Mutating a minibinder against an Ada metal-binding domain protein

Target, an Ada DNA repair metal-binding domain-containing protein from Thermodesulfobacteriota (possibly a single domain of it): MQPRRNYPTRYLGDANPNRKRHVHDLANEKPSCAIHAIEWAHNAVTFGTKEEAYAAGYTPCVFCMPYERGAD

Starting binder, 73 residues: LNLSERRLNRATTILSAKKNGAPVSPAVQRRAVRQVAREMLRMGFSEEEVKAMGGYYDRSTRRLLDRIVEEVA

Computed backbone of the complex, before any changes:
């Protein structure tokens, strides 16, 4: 069973300055998103919409948001 | 998705299927693990963080991930 997340919003950003600032779609979370590592480092930032995350400079994660990374 | 992104999505699908009991050859499994590990390292996760992700998969995938992270790092 995959871990349950208890965030009020669908989208979660990784604010770690040493990592790429990806936004993750928690409704489509994959293990490779490593959400636990983001939480452990206290880097989780929540967004109500993907557009808010993009405006804040986050880019879509290839694992959980492939539909946002371009045509195909 | 570009070609690289399609390969990453397929890789995650393969590893999930293996965890659920689908037959996956060692060569296919190794390629999938390598693809995921490389992308996570490119994203800025540490080797230890990449290895910890393996806890969501079966033991053979997790053990293979441990070995491959050292190879691609």
């Amino acid at each position: 069973m995959q871990p349950r997340r208890n965030y009020p919003t669908r989208y979660l950003g990784d604010a770690n300055p040493n990592r790429k600032r990806h936004v993750h779609d928690l409704a489509n979370e994959k293990p490779s998103c490593a959400i636990h590592a983001i939480e452990w480092a206290h880097n989780a930032v929540t967004f109500g919409t993907k557009e808010e995350a993009y405006a804040a400079g986050y880019t879509p994660c290839v694992f959980c948001m492939p539909y946002e990374r371009g045509a195909d | 998705l570009n070609l690289s992104e399609r390969r990453l999505n397929r890789a995650t699908t393969i590893l999930s299927a293996k965890k659920n009991g689908a037959p996956v050859s060692p060569a296919v499994q190794r390629r999938a693990v390598r693809q995921v590990a490389r992308e996570m390292l490119r994203m800025g996760f540490s080797e230890e963080e990449v290895k910890a992700m393996g806890g969501y998969y079966d033991r053979s995938t997790r053990r293979l991930l441990d070995r491959i992270v050292e190879e691609v790092a």

The site centred on target residues P31, S32, A34 and A37, together with the loop residues R19, V62 and F63. In the starting complex, binder helix 1 lay against target V62 and F63, helix 2 reached F63 and K20, and helix 3 met P31, S32 and R19. All structures were computed, and each binding change reflects how a prediction model rated the variant's interface, with nothing measured. Each step was compared with the baseline, the best design up to that point.

Step 1. R42M left predicted affinity essentially unchanged. Binder R42, in helix 2, had placed a positive charge near target K20. Methionine removed that charge but only grazed the lysine, and binder Y56 picked up a contact with target H36. The like-charge pair apparently cost little, and the starting design remained the baseline.

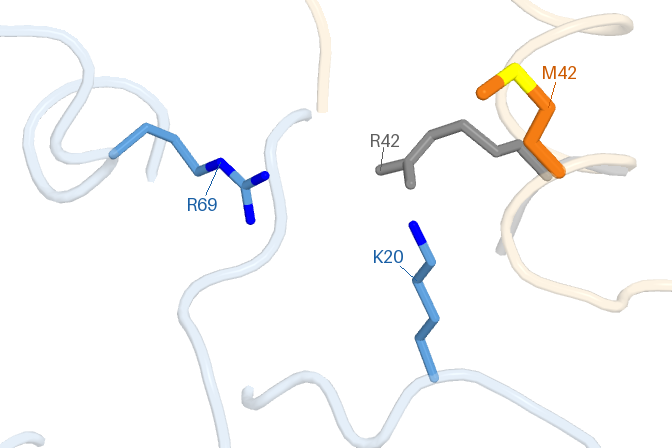
R42M beside target K20 and R69, with the old side chain in gray, the new one in orange and target residues in blue. In every panel, a dashed line is a polar contact in that particular model; the text goes by what most predictions agree on, which may be fewer bonds.

Step 2. With M53Q, predicted affinity increased sharply. Binder M53, in helix 3, had rested on target P31 and S32. Glutamine hydrogen-bonded to the P31 backbone and packed against target A34, suggesting that this spot suited an amide able to pair with exposed main chain. The pose also shifted: binder L1 moved from target P66 to V62, binder E5 gave up its salt bridge with target R69 and met F63, and binder L8 reached target S32. The gain may have owed something to this rearrangement too. M53Q was carried forward.

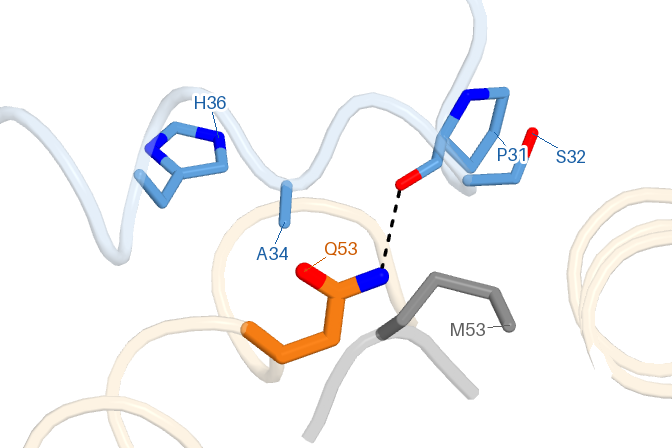
M53Q with target P31, S32, A34 and H36.

Step 3. The M43E variant was predicted to bind much worse, and the model could not place it reliably. In the shifted pose, binder M43 of helix 2 only brushed target R19, so direct contacts did not explain the loss. The methionine may have supported the binder's own packing.

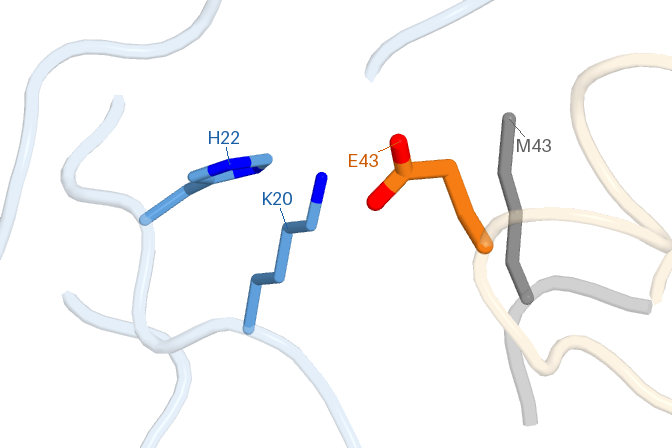
M43E near target K20 and H22.

Step 4. L1K/L8M/F45W underperformed badly in silico and gave no dependable complex. Three hydrophobic contacts changed at once: binder L1 on target V62, binder L8 on target S32 and F63, and the binder's loop residue F45 on target R19, A34 and A37. Tryptophan may have been too large for that last patch, but no single mutation could be blamed.

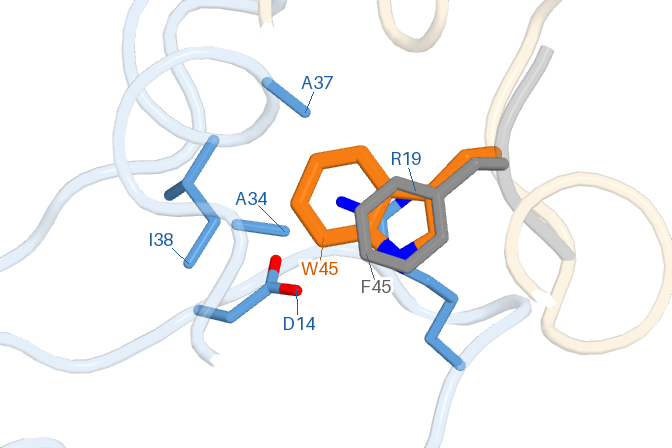
F45W laid onto the baseline pose, with target D14, R19, A34, A37 and I38.

Step 5. E49W caused a large decrease in predicted affinity, leaving the binding mode uncertain. Binder E49, in helix 3, had formed a salt bridge with target R19 while lying against A37, W40 and A41. A bulky, neutral indole could not replace the charge pair and probably crowded that surface.

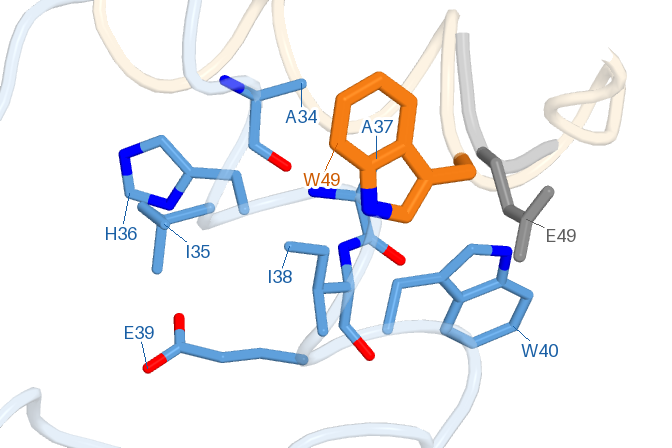
E49W superimposed on the baseline pose, with the target stretch from A34 to W40.

Step 6. M43A was predicted to bind far worse, again without a reliable pose. Both glutamate and alanine had now fared poorly at a binder position that hardly met the target. Since alanine adds no charge, the likelier shared cause was losing a long hydrophobic side chain, perhaps one that held the helices in register.

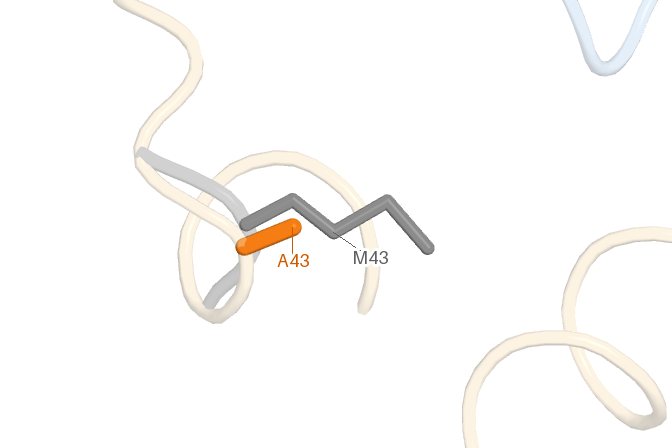
M43A laid onto the baseline pose, with no target residue close enough to be drawn.

Step 7. For S16G/E49W/Y56Q, predicted affinity decreased steeply and no clear pose emerged. Binder S16, in helix 1, had scarcely reached target P31. Binder Y56, in helix 3, had hydrogen-bonded to target E29 and the I35 backbone and packed on E29, P31, A34 and H36. E49W had been very damaging alone, so the step said little about the other two mutations.

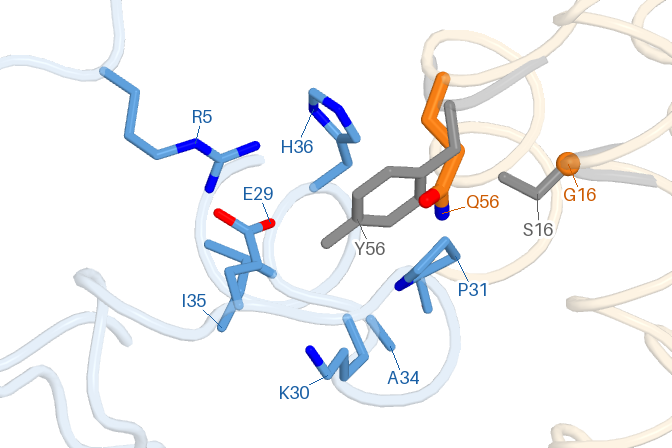
Y56Q and S16G laid onto the baseline pose, with target E29, P31, A34, I35 and H36.

Step 8. E48A/E49I/A52Y underperformed by a wide margin in silico, with its placement unresolved. All three helix 3 residues had touched target W40, and binder A52 had also met target H36. The variant lost the acidic partner of target R19 and put a large ring where a methyl group had fitted. Either could have mattered, and the first agreed with step 5.

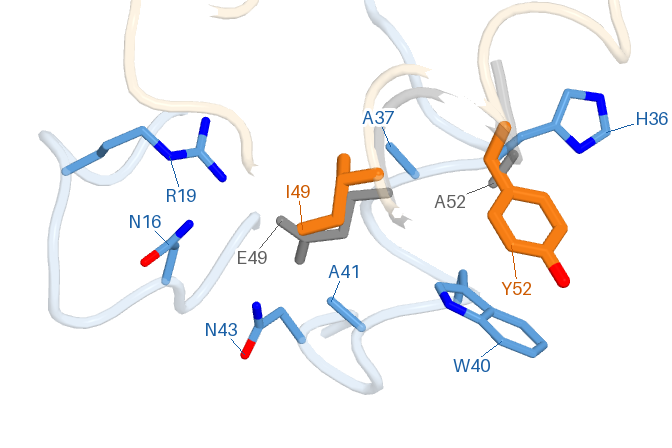
E49I and A52Y with target R19, H36, A37, W40 and A41.

Step 9. L1V/S16F/Y56N was predicted to bind much worse, and the model settled on no trustworthy complex. It shortened the binder side chain on target V62, added bulk near target P31 and removed the well-connected ring of binder Y56. That last change was a plausible cause, although it was not tested alone.

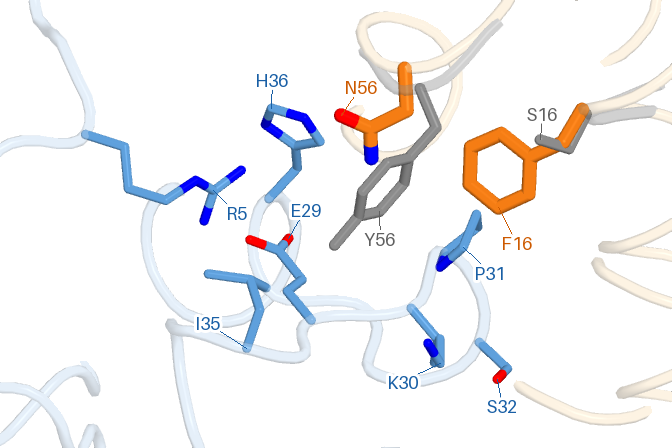
Y56N and S16F superimposed on the baseline pose, with target E29, P31, S32, I35 and H36.

Step 10. Y57R lowered predicted affinity severely and left the pose in doubt. Binder Y57, in the loop after helix 3, had packed against target P31. Aromatic faces stack well on proline, and a flexible, charged arginine was probably a poor substitute.

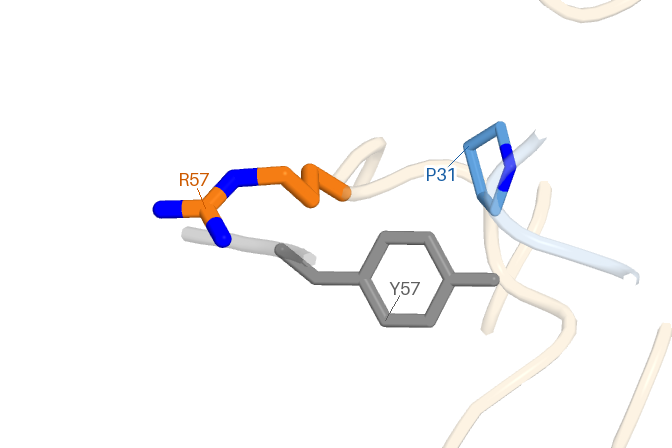
Y57R beside target P31.

Step 11. L1Y/E5I/S16Q underperformed the baseline in silico. At binder position 1, tyrosine contacted target D72 where leucine had contacted V62. Binder I5 kept the contacts with target V62 and F63, binder Q16 packed on target P31, and binder T12 gained a hydrogen bond to target S32. These additions did not account for a decrease, though leaving the hydrophobic V62 might have contributed.

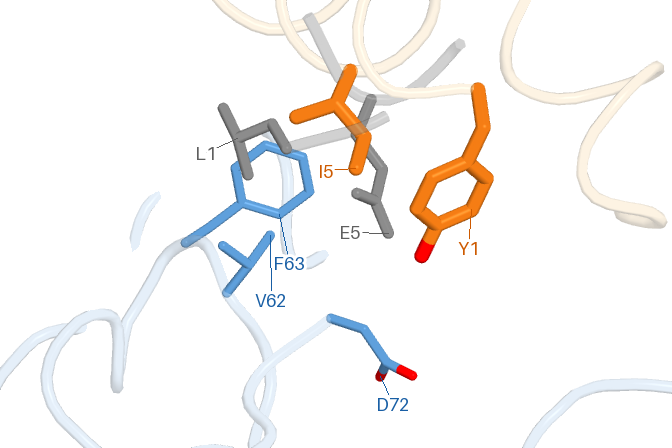
E5I and L1Y with target V62, F63 and D72.

Step 12. Predicted affinity decreased with N9H/E48K/Q53F. Binder H9 still touched target F63 but lacked the hydrogen bond that N9 had made to target S32. Likewise, binder F53 kept target A34 but could not bond to the P31 backbone, while binder K48 stayed on target W40. Binder Y56 also lost target E29, and binder L8 lost target S32. New contacts, including a backbone hydrogen bond from binder A52 to target H36, apparently did not offset these losses.

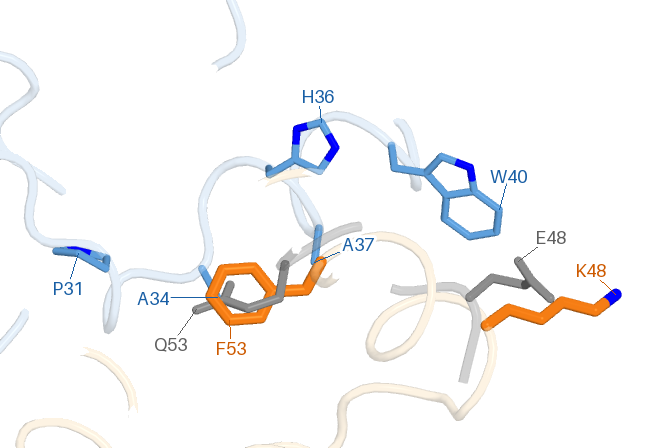
Q53F and E48K with target P31, A34, H36, A37 and W40.

Step 13. The L8Y variant was predicted to bind better. Binder L8, in helix 1, had packed on target S32 and F63. Tyrosine kept both contacts and added a hydrogen bond to the S32 backbone. A ring tipped with a hydroxyl seemed well matched to a spot bordered by an aromatic residue and exposed main chain. L8Y joined M53Q in the baseline.

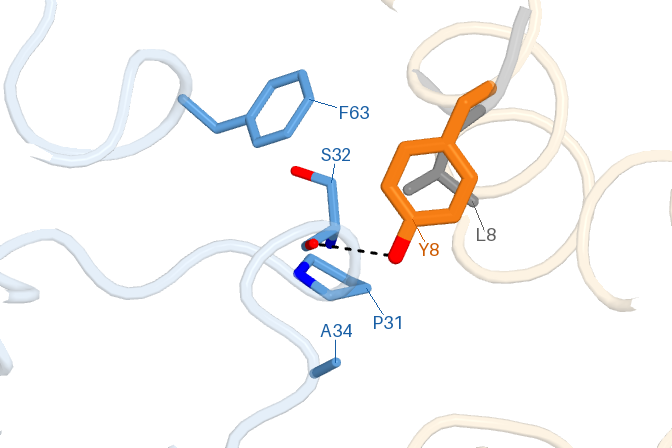
L8Y with target P31, S32, A34 and F63.

Step 14. K19R performed about as well as the baseline in silico. Binder K19, in helix 1, had touched the target's terminal M1, whereas arginine found no lasting partner. That peripheral contact appeared dispensable, and the mutation was not kept.

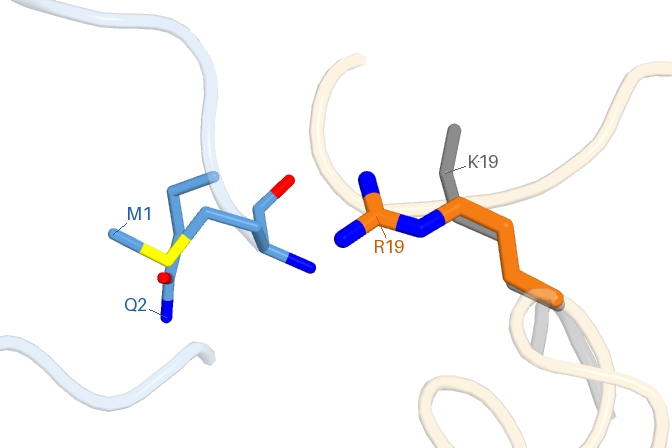
Binder K19R near target M1 and Q2.

Step 15. N9A was predicted to bind worse. Alanine preserved this helix 1 position's contact with target F63 but lost the hydrogen bond to target S32, and binder A52 slipped off target H36. Histidine had lost the same bond in step 12, and this single mutation strengthened the case that the asparagine amide mattered.

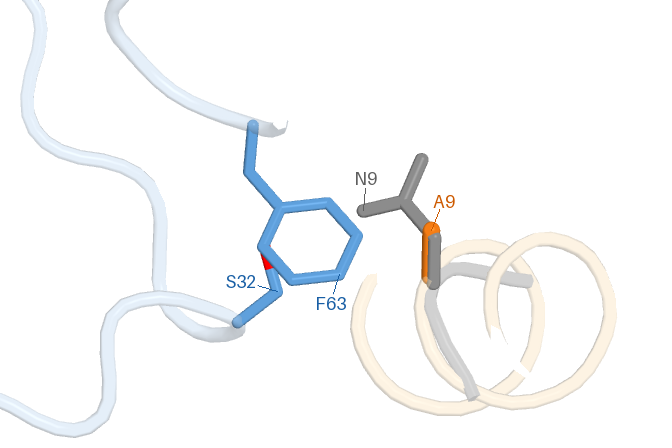
N9A with target S32 and F63.

Step 16. Y8W/M43E/F45M sharply decreased predicted affinity, and no convincing complex was obtained. It removed the hydroxyl of binder Y8 near target S32 and the ring of binder F45 on target R19, A34 and A37. Because M43E had caused a large loss by itself, those two changes could not be judged.

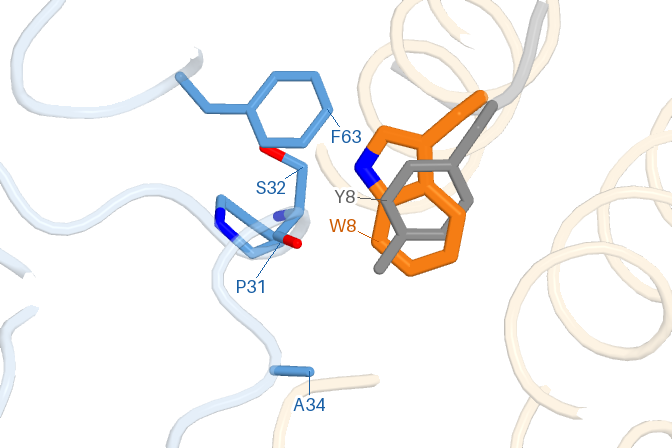
Y8W laid onto the baseline pose, with target P31, S32, A34 and F63.

Step 17. E5Q/S16E/G55A outperformed the baseline in silico. Binder Q5 stayed against target F63 without a charge, binder E16 packed on target P31 where serine had fallen short, and binder A55 made only glancing contact with target H36. Binder Q53 traded its hydrogen bond to the target P31 backbone for one to the H36 backbone, while binder E49 and A52 lost target A37 and H36, respectively. Replacing two weak helix formers, serine and glycine, may also have steadied the binder. No mutation could be credited alone, and all three were kept.

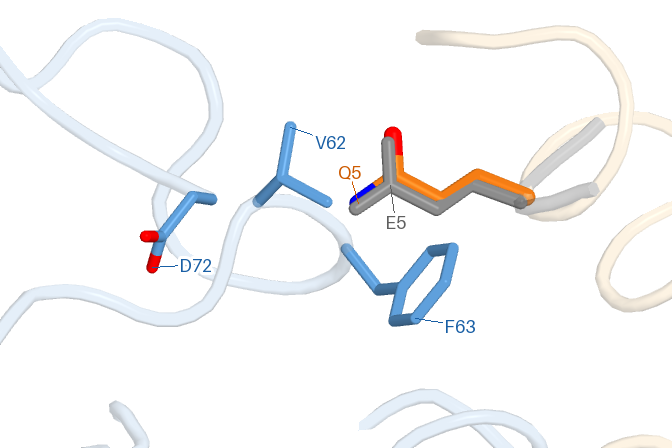
E5Q with target V62, F63 and D72.

The best design carried E5Q/L8Y/S16E/M53Q/G55A. It had a confidently modelled interface and was predicted to bind far better than the start.

Final binder: LNLSQRRYNRATTILEAKKNGAPVSPAVQRRAVRQVAREMLRMGFSEEEVKAQGAYYDRSTRRLLDRIVEEVA

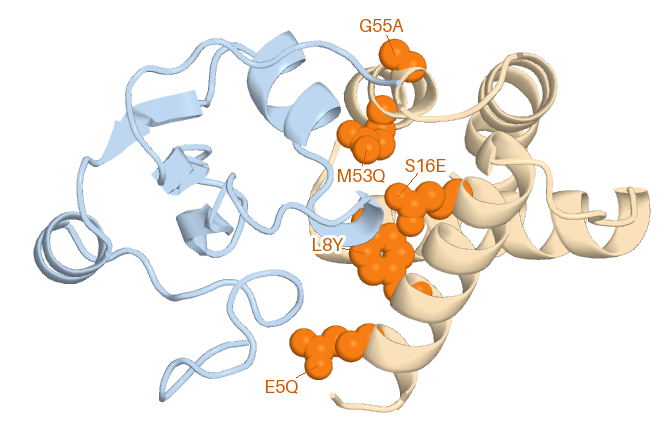
The final complex, with the target in pale blue, the binder in pale orange and the side chains that differ from the start as orange spheres.

For this target, the predictions favored close packing combined with well-placed hydrogen bonds. On binder helix 1, that meant tyrosine at position 8 and asparagine at 9, each touching target F63 and bonding to S32. On helix 3, it meant glutamine at 53, which in the final model bonded to the backbone of target H36 and A37, and glutamate at 49 to pair with target R19. Binder Y57 supplied an aromatic face for target P31, and methionine was preferred at binder position 43 despite its slight contact.

Evidence from combined mutations was weaker, but was consistent with keeping binder L1 on target V62, F45 on target R19, A34 and A37, Y56 on target P31, and a small residue at 52 beside target W40. The predictions argued against putting bulky neutral residues at 49, losing the amide at 9 or 53, placing arginine at 57, or changing M43 to a short or acidic residue. The substitutions tried at binder positions 19 and 42 made little difference.